The target is the thiamine biosynthesis protein ThiS from Burkholderiales.

Target sequence: MTEALHIQLDGQPHNVPAHSTLATLIAALGHAPEAVGTAVNGAFVARAARGDHLLHDGDAVLLFQPIVGG

Starting nanobody, numbered sequentially along the chain: EVQLVESGGGLVQPGRSLTLSCAASGFSSPIQLMTWYRQAPGKQRELVAFIGRGGTKYADSVKGRFTISRDNAKNSIYLQMNSLRPEDTALYYCAAIGGDYDSPDGFEQYWGQGTQVTVSS

Modelled complex:
């Protein structure tokens, strides 16, 4: 097993360390937890659950921007 | 009331084609992502395909055989399934992620009831 996972982030190739969680990915990208919504492989992952969501090779991660002002 | 209604399932012979539909209604904000999942008896639910702002993605097991598409005017997605195999037999679910101001995250995932696809001689 490599030390990096090969995932997709918003449809683009992205590498993260082995054993990364969704929470660590979001933090590494510089987002506050409340600044984005997230889904992995089409399944919504609530911000409270991101710390327990282990990423795997081949995962497709999508970020959604909150609607500002309404 | 948010609803996702799947249709188009049935019994078909191997090698044949089938088109599934998922109609979404009751959403008060734009749908961010729509997804097809499937679950065979005794197996885990697996991703089949999704379509959203970042494009489309397919599971490796269906790539080249299935095509997801979206009709924004009807808030509907479709799954064209070609070259069906017995291992494609499953209950196929539609899911959607949309804005939800009552949710702590501002988003919620909604699920349909599923439509059965059976590929058998």
């Amino acid at each position: 097993m490599t030390e990096a996972l090969h995932i997709q982030l918003d449809g683009q190739p992205h590498n993260v360390p082995a054993h990364s969680t969704l929470a660590t990915l979001i933090a590494a990208l510089g987002h506050a937890p409340e600044a984005v919504g997230t889904a992995v492989n089409g399944a919504f992952v609530a911000r409270a659950a991101r710390g327990d969501h282990l990423l795997h090779d081949g995962d497709a991660v999508l970020l959604f921007q909150p609607i500002v002002g309404g | 009331e948010v609803q996702l209604v799947e249709s188009g399932g049935g019994l078909v012979q191997p090698g044949r084609s089938l088109t599934l539909s998922c109609a979404a209604s009751g959403f008060s904000s734009p749908i961010q992502l729509m997804t097809w999942y499937r679950q065979a008896p005794g197996k885990q639910r697996e991703l089949v395909a999704f379509i959203g702002r970042g494009g489309t993605k397919y599971a490796d097991s269906v790539k080249g055989r299935f095509t997801i598409s979206r009709d924004n005017a009807k808030n509907s997605i479709y799954l064209q399934m070609n070259s069906l195999r017995p291992e494609d037999t499953a209950l196929y679910y539609c899911a959607a992620i949309g804005g939800d101001y009552d949710s702590p995250d501002g988003f919620e995932q909604y699920w349909g009831q599923g439509t059965q696809v059976t590929v058998s001689s």

Every structure and outcome here is a computer prediction of the interface, with nothing measured in a laboratory.

What does P104L/D105E/F107N do to the starting design?

Prediction: The candidate comes out behind, and the starting design remains the running best. In the original CDR3, P104 makes a backbone hydrogen bond to target R47, D105 forms a salt bridge with that arginine, and F107 rests against target G37, F44 and F64. The candidate cannot be placed reliably, so its own contacts are unknown.

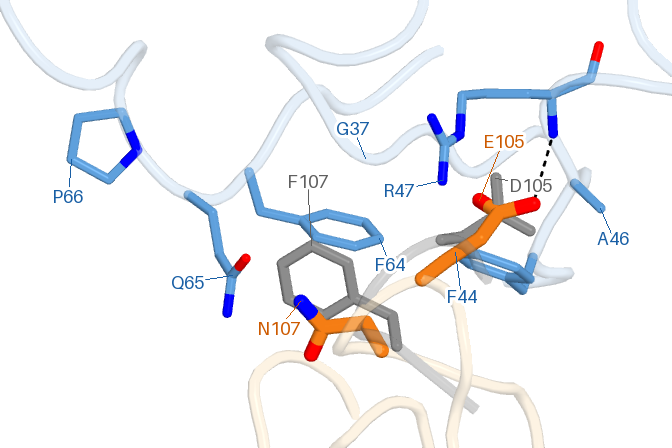
D105E and F107N near target F44, R47 and F64, with old side chains in gray, new ones in orange and target residues in blue. Each close-up shows one of several predicted models, with close polar atoms joined by dashes; some don't hold up in repeat predictions, and the text doesn't count them.

How does K57H/G99A/F107Y compare with the starting design?

Prediction: Predicted affinity increases, making this the running best. In CDR2, H57 touches target A60 as the lysine did. In CDR3, A99 gains a contact with target I67, while Y107 keeps the old ring's contacts, reaches I67 too and hydrogen-bonds to the backbone of target Q65. Covering more nonpolar surface may help, but no single substitution can take the credit.

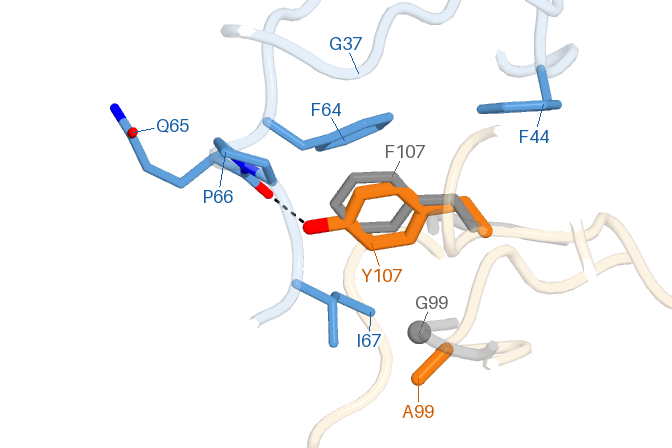
F107Y and G99A beside target F44, F64, Q65 and I67.

What happens with T35Q/D105Q/G106V?

Prediction: This candidate falls far behind the running best. T35 in CDR1 had bonded to the backbone of target G42, D105 had paired with target R47, and G106 had grazed target I67. No dependable binding pose emerges, and either the lost charge or the added bulk could be responsible.

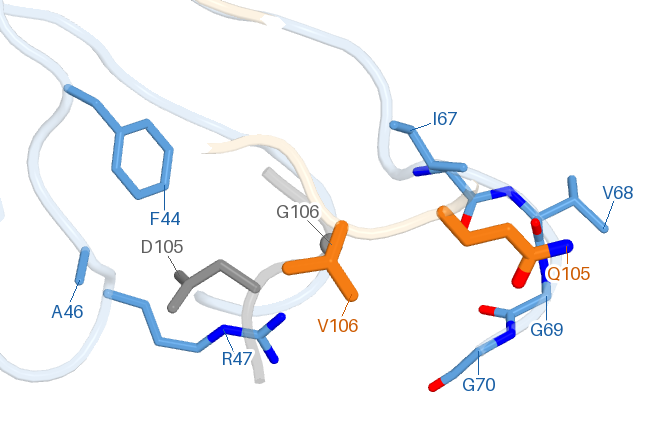
D105Q and G106V, overlaid on the earlier pose, near target F44, R47 and I67.

Where does Q32V/I97D/Y107E land?

Prediction: Predicted affinity decreases sharply. In the running best, Q32 in CDR1 touches target F64, and I97 and Y107 in CDR3 both lie against target F44 and F64. The candidate's placement is uncertain. A likely cause is that two carboxylates, which are costly to take out of water, replace side chains that cover aromatic rings.

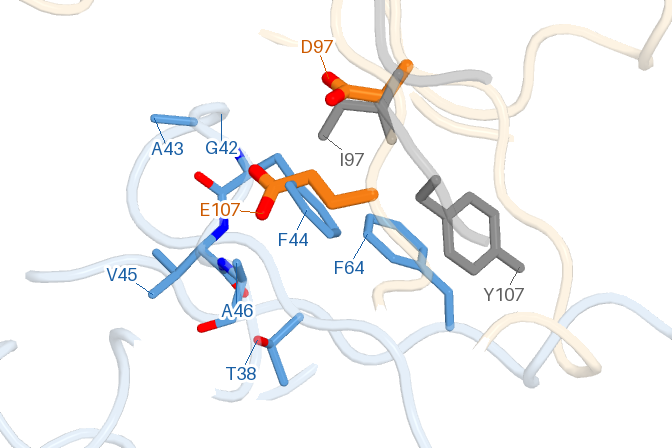
Y107E and I97D, overlaid on the earlier pose, near target A43, F44 and F64.

What is the effect of H57V?

Prediction: The valine comes out behind, so H57 stays. Both side chains touch target A60 from CDR2, and the contacts do not explain the difference.

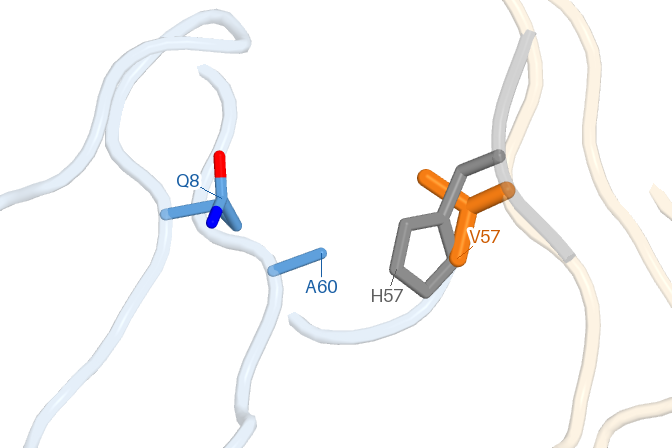
H57V beside target Q8 and A60.

How does T35Q fare on its own?

Prediction: There is a large decrease in predicted affinity. Threonine hydrogen-bonds to the backbone of target G42, whereas the glutamine candidate has no reliable pose. Glutamine can make hydrogen bonds too, but may be too long for a site so close to the target's backbone. This substitution alone could account for the result of T35Q/D105Q/G106V, which therefore says little about the other two.

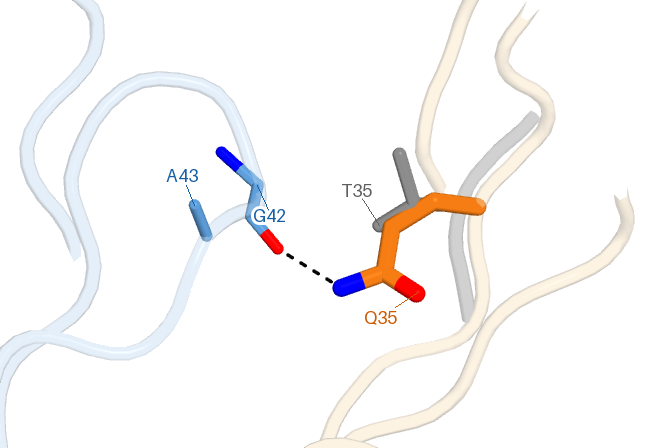
T35Q next to target G42 and A43.

What follows from Y101P/Y107W/Q109E?

Prediction: The candidate trails the running best. P101 gives up the tyrosine's contact with target I67. W107 still covers target F44 and F64, but loses I67 and the bond to Q65. E109 loses the glutamine's bonds to the backbone of target G42 and F44, and P104 no longer bonds to target R47. Binder R53 gains a salt bridge with target D10 and a bond to the backbone of target L63, apparently too little to compensate.

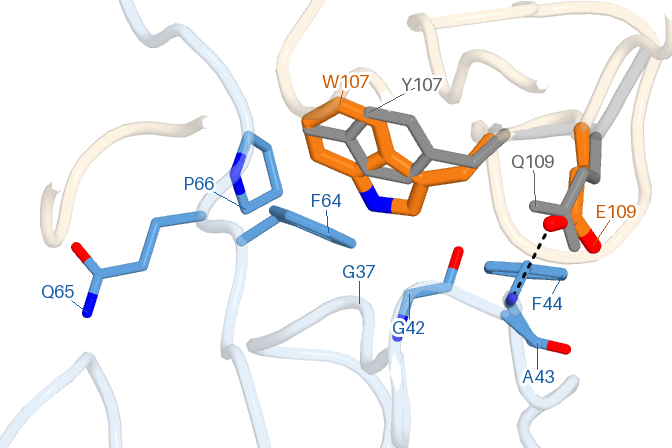
Y107W and Q109E among target G42, F44, F64 and Q65.

How does A99R/Y101L/Q109E compare?

Prediction: Predicted affinity decreases. A99 and Y101 both rested on target I67, but R99 only brushes it and L101 makes no lasting contact. E109 keeps a bond to the backbone of target F44 while losing the one to G42. Either the thinner packing or the missing bond could contribute.

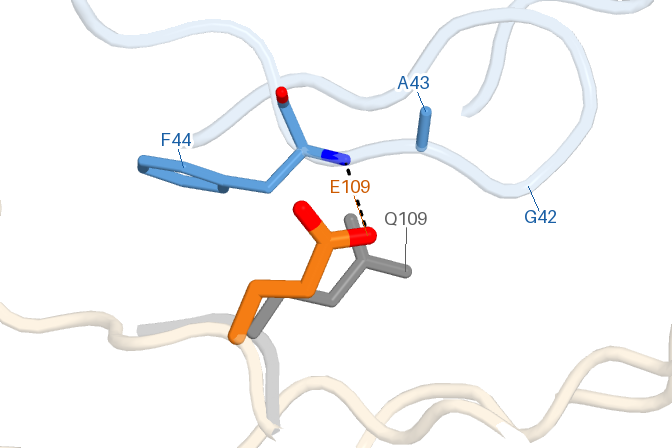
Q109E alongside target G42, A43 and F44.

What does Y101V/G106T/Y107N do?

Prediction: It comes out far behind. The substitutions remove two CDR3 rings, one against target I67 and one spanning target F44, F64 and I67, and replace a flexible glycine. The new contacts cannot be assigned with confidence. Both candidates carrying N107 lose ground, which suggests a need for a ring there, though neither isolates it.

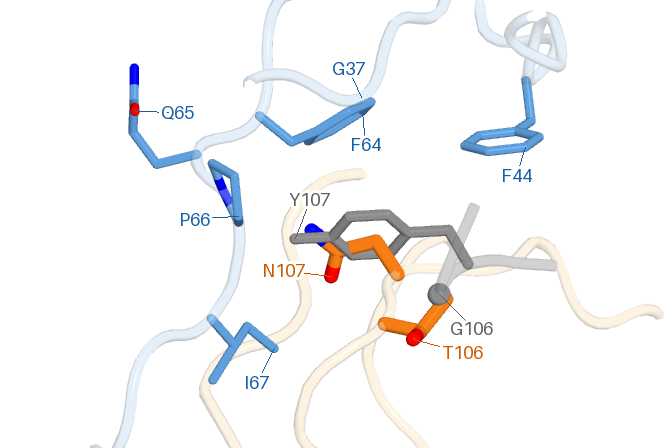
Y107N and G106T near target F44, F64 and I67.

Where does Q32L/I97Q/D105W stand?

Prediction: Predicted affinity drops steeply. Glutamine puts a polar amide where I97 met target F44 and F64, tryptophan removes the charge that paired with target R47, and leucine replaces Q32 beside target F64. The first two look chemically mismatched, but without a trustworthy pose that remains an inference.

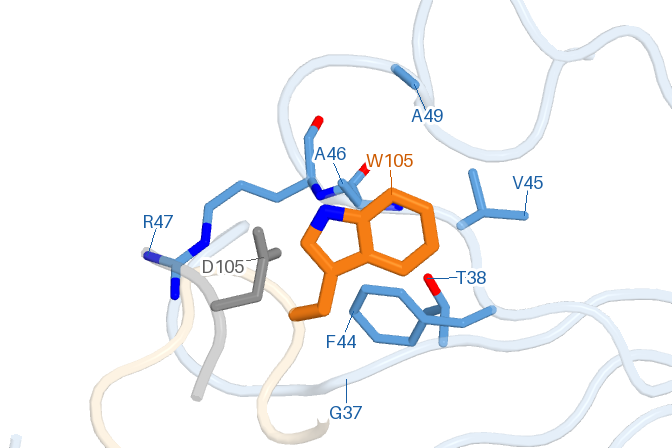
D105W, overlaid on the earlier pose, near target F44, A46 and R47.

What is the outcome of F50G?

Prediction: The glycine candidate lands far behind. F50 in CDR2 spreads across target N41, G42, A60 and L62, while G50 holds no consistent contact. The ring probably supplies important packing, and glycine may also loosen the binder's local structure.

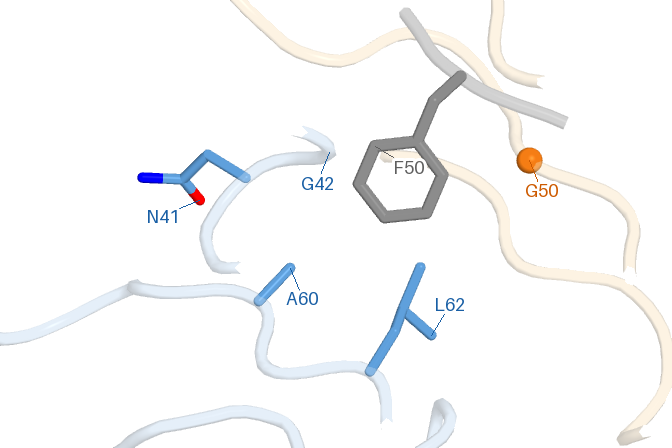
F50G facing target N41, G42, A60 and L62.

How does G55S/P104D/Q109N fare?

Prediction: It comes out ahead and becomes the running best. Position 55 in CDR2 has no steady contact before or after, and D104 retains the backbone bond to target R47. The shorter N109 keeps its bond to the backbone of target F44 but loses the one to G42, while binder I97 gains a contact with target A43. A closer fit or an extra negative charge near target R47 might help, but the effects cannot be separated.

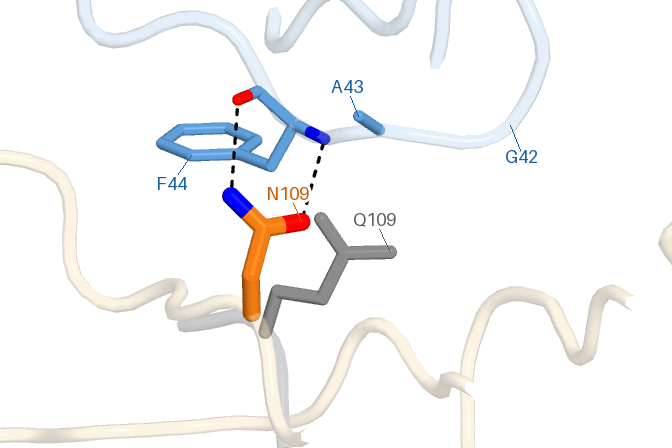
Q109N alongside target G42, A43 and F44.

What happens with Q32P/I97L/G106R?

Prediction: Predicted affinity decreases greatly. P32 loses the contact with target F64, L97 trades target A43 for F64, and binder N109 also loses A43. R106 packs more fully against target I67 than glycine did. Proline may distort CDR1, or leucine's different branching may disturb the fit around target A43.

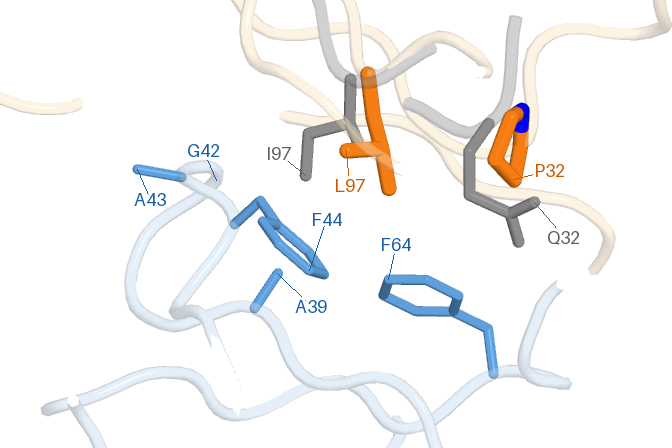
I97L and Q32P near target A43, F44 and F64.

How does I97L/D105V/Y107S compare?

Prediction: This candidate is far behind the running best. It reshapes the side chain against target A43 and F44, removes the salt-bridge partner of target R47, and strips away the ring covering target F44, F64, P66 and I67. No convincing pose results, plausibly because several CDR3 supports change at once.

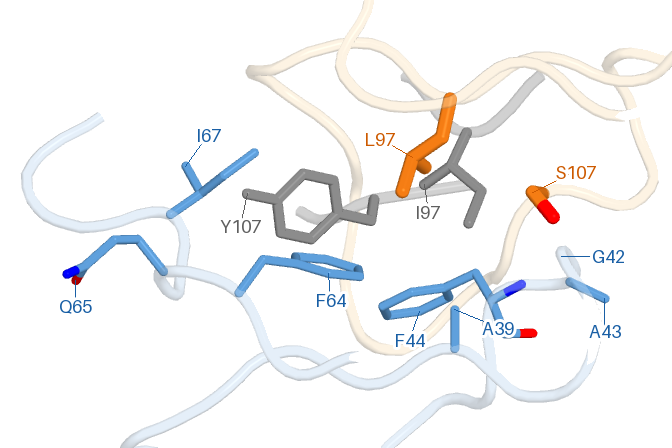
Y107S and I97L, overlaid on the earlier pose, near target A43, F44, F64 and I67.

What does Y107F do by itself?

Prediction: Predicted affinity is essentially unchanged, and the running best keeps Y107. Phenylalanine touches the same target residues, F44, F64, P66 and I67, but lacks the bond to the backbone of target Q65. In this setting, the ring appears to matter much more than the hydroxyl.

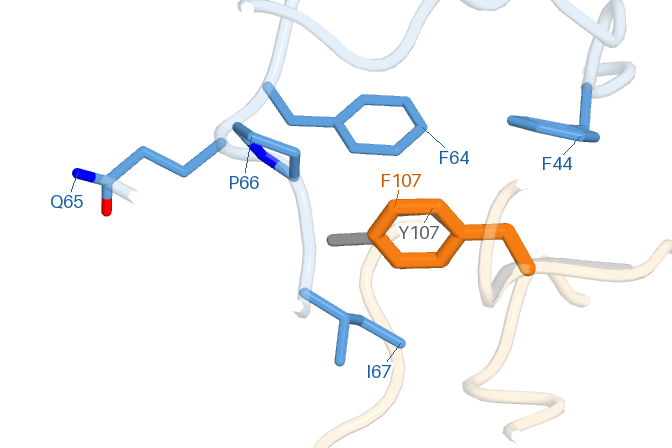
Y107F among target F44, F64, Q65, P66 and I67.

Where does N109E land?

Prediction: It falls a long way behind. Glutamate still touches target A43 and F44, but the bond to the F44 backbone disappears, as does binder I97's contact with A43. An amide can both donate and accept hydrogen bonds, whereas a carboxylate only accepts them. The longer, charged side chain seems a poor match for this loop, consistent with both earlier E109 candidates.

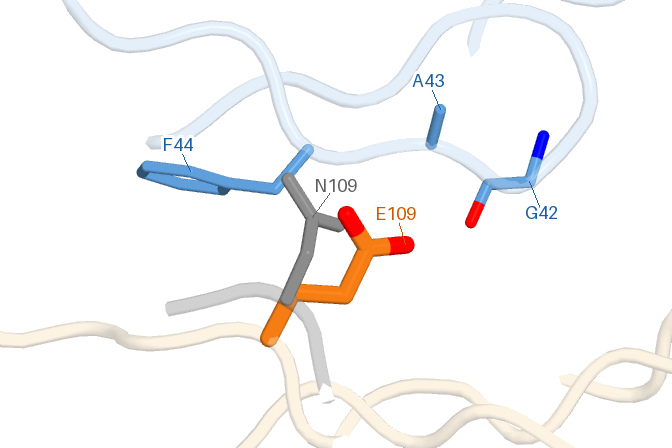
N109E alongside target G42, A43 and F44.

What follows from A99G/D104P/N109Q?

Prediction: Predicted affinity decreases with these starting residues restored. Position 99 grazes target I67 either way, and position 104 keeps its backbone bond to target R47. Q109 regains the bond to target G42 and Y107 reaches target G37, but I97 loses target A43 and F50 loses target L62. The lost packing may outweigh the added hydrogen bond.

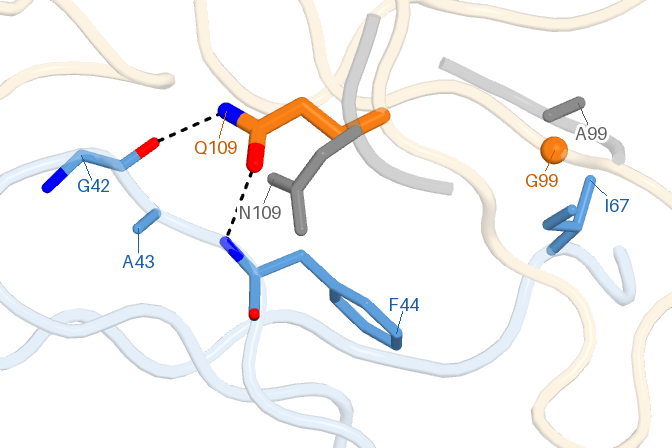
N109Q and A99G near target G42, A43, F44 and I67.

What is the effect of I97W?

Prediction: The tryptophan comes out far behind. It reaches target G37, F44 and F64, where isoleucine touched A43 and F44. Meanwhile, binder Y107 loses target F64 and its bond to Q65, and binder L33 shifts from target L62 to F64. The bulky ring seems to crowd its neighbors, suggesting that shape matters here as well as hydrophobicity.

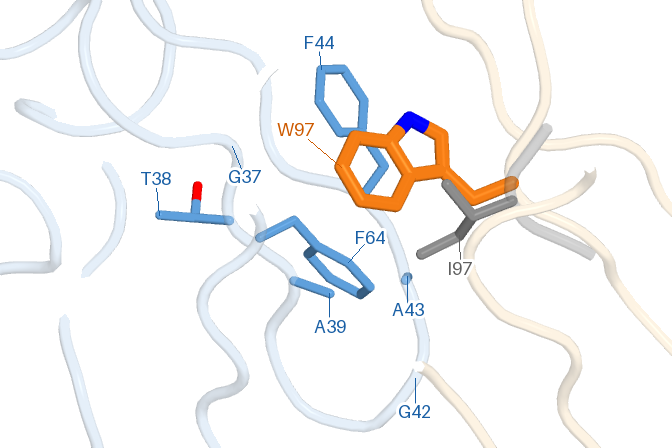
I97W among target G37, A43, F44 and F64.

How does Q32V fare on its own?

Prediction: Predicted affinity increases, and the candidate becomes the running best. Both side chains touch target F64, so the contacts alone do not explain the gain, though a compact nonpolar group may suit that ring better than an amide. The earlier loss with Q32V/I97D/Y107E probably comes from one or both acidic substitutions.

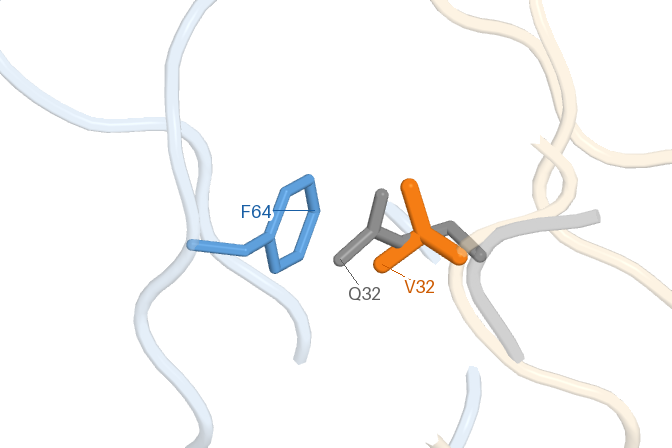
Q32V beside target F64.

The overall best design carries Q32V/G55S/K57H/G99A/P104D/F107Y/Q109N. It comes out far ahead of the start in the prediction, and its interface is modelled with moderate confidence.

Final sequence: EVQLVESGGGLVQPGRSLTLSCAASGFSSPIVLMTWYRQAPGKQRELVAFIGRGSTHYADSVKGRFTISRDNAKNSIYLQMNSLRPEDTALYYCAAIGADYDSDDGYENYWGQGTQVTVSS

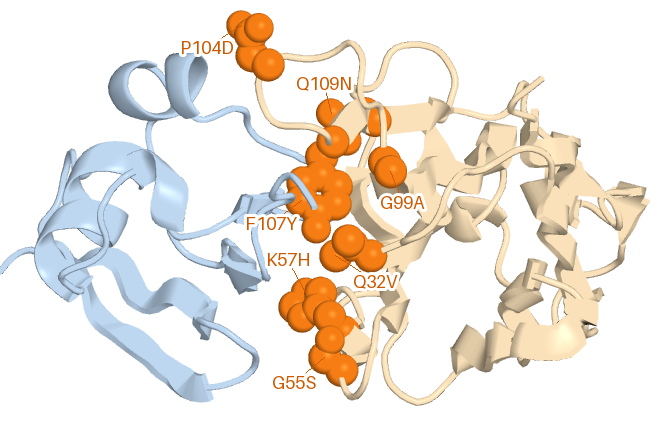
The whole final complex, with the target in pale blue, the binder in pale orange and the side chains that differ from the start as orange spheres.

The predictions favor a binder that covers the target's F44 and F64 with well-fitted, largely nonpolar side chains. That means valine at binder position 32, isoleucine at 97, and either tyrosine or phenylalanine at 107. Tryptophan at 97 is strongly disfavored. Polar or acidic replacements at 97 and nonaromatic ones at 107 also accompany losses, although they appear only alongside other substitutions.

Along the target loop from N41 to F44, the favored design makes hydrogen bonds to the backbone through T35, framework Y37 and N109. Short, neutral polar side chains appear to suit binder positions 35 and 109, where glutamine and glutamate, respectively, sharply reduce predicted affinity. Nearby, the predictions favor keeping the binder's F50 ring against target N41, G42 and A60, and histidine over valine at 57.

The favored design also pairs D105 with target R47 and rests Y101 on target I67. Every candidate that replaces either comes out behind, though neither is changed alone. Overall, the predictions favor preserving close packing and that charge pair, and an extra hydrogen bond is no guarantee of higher predicted affinity.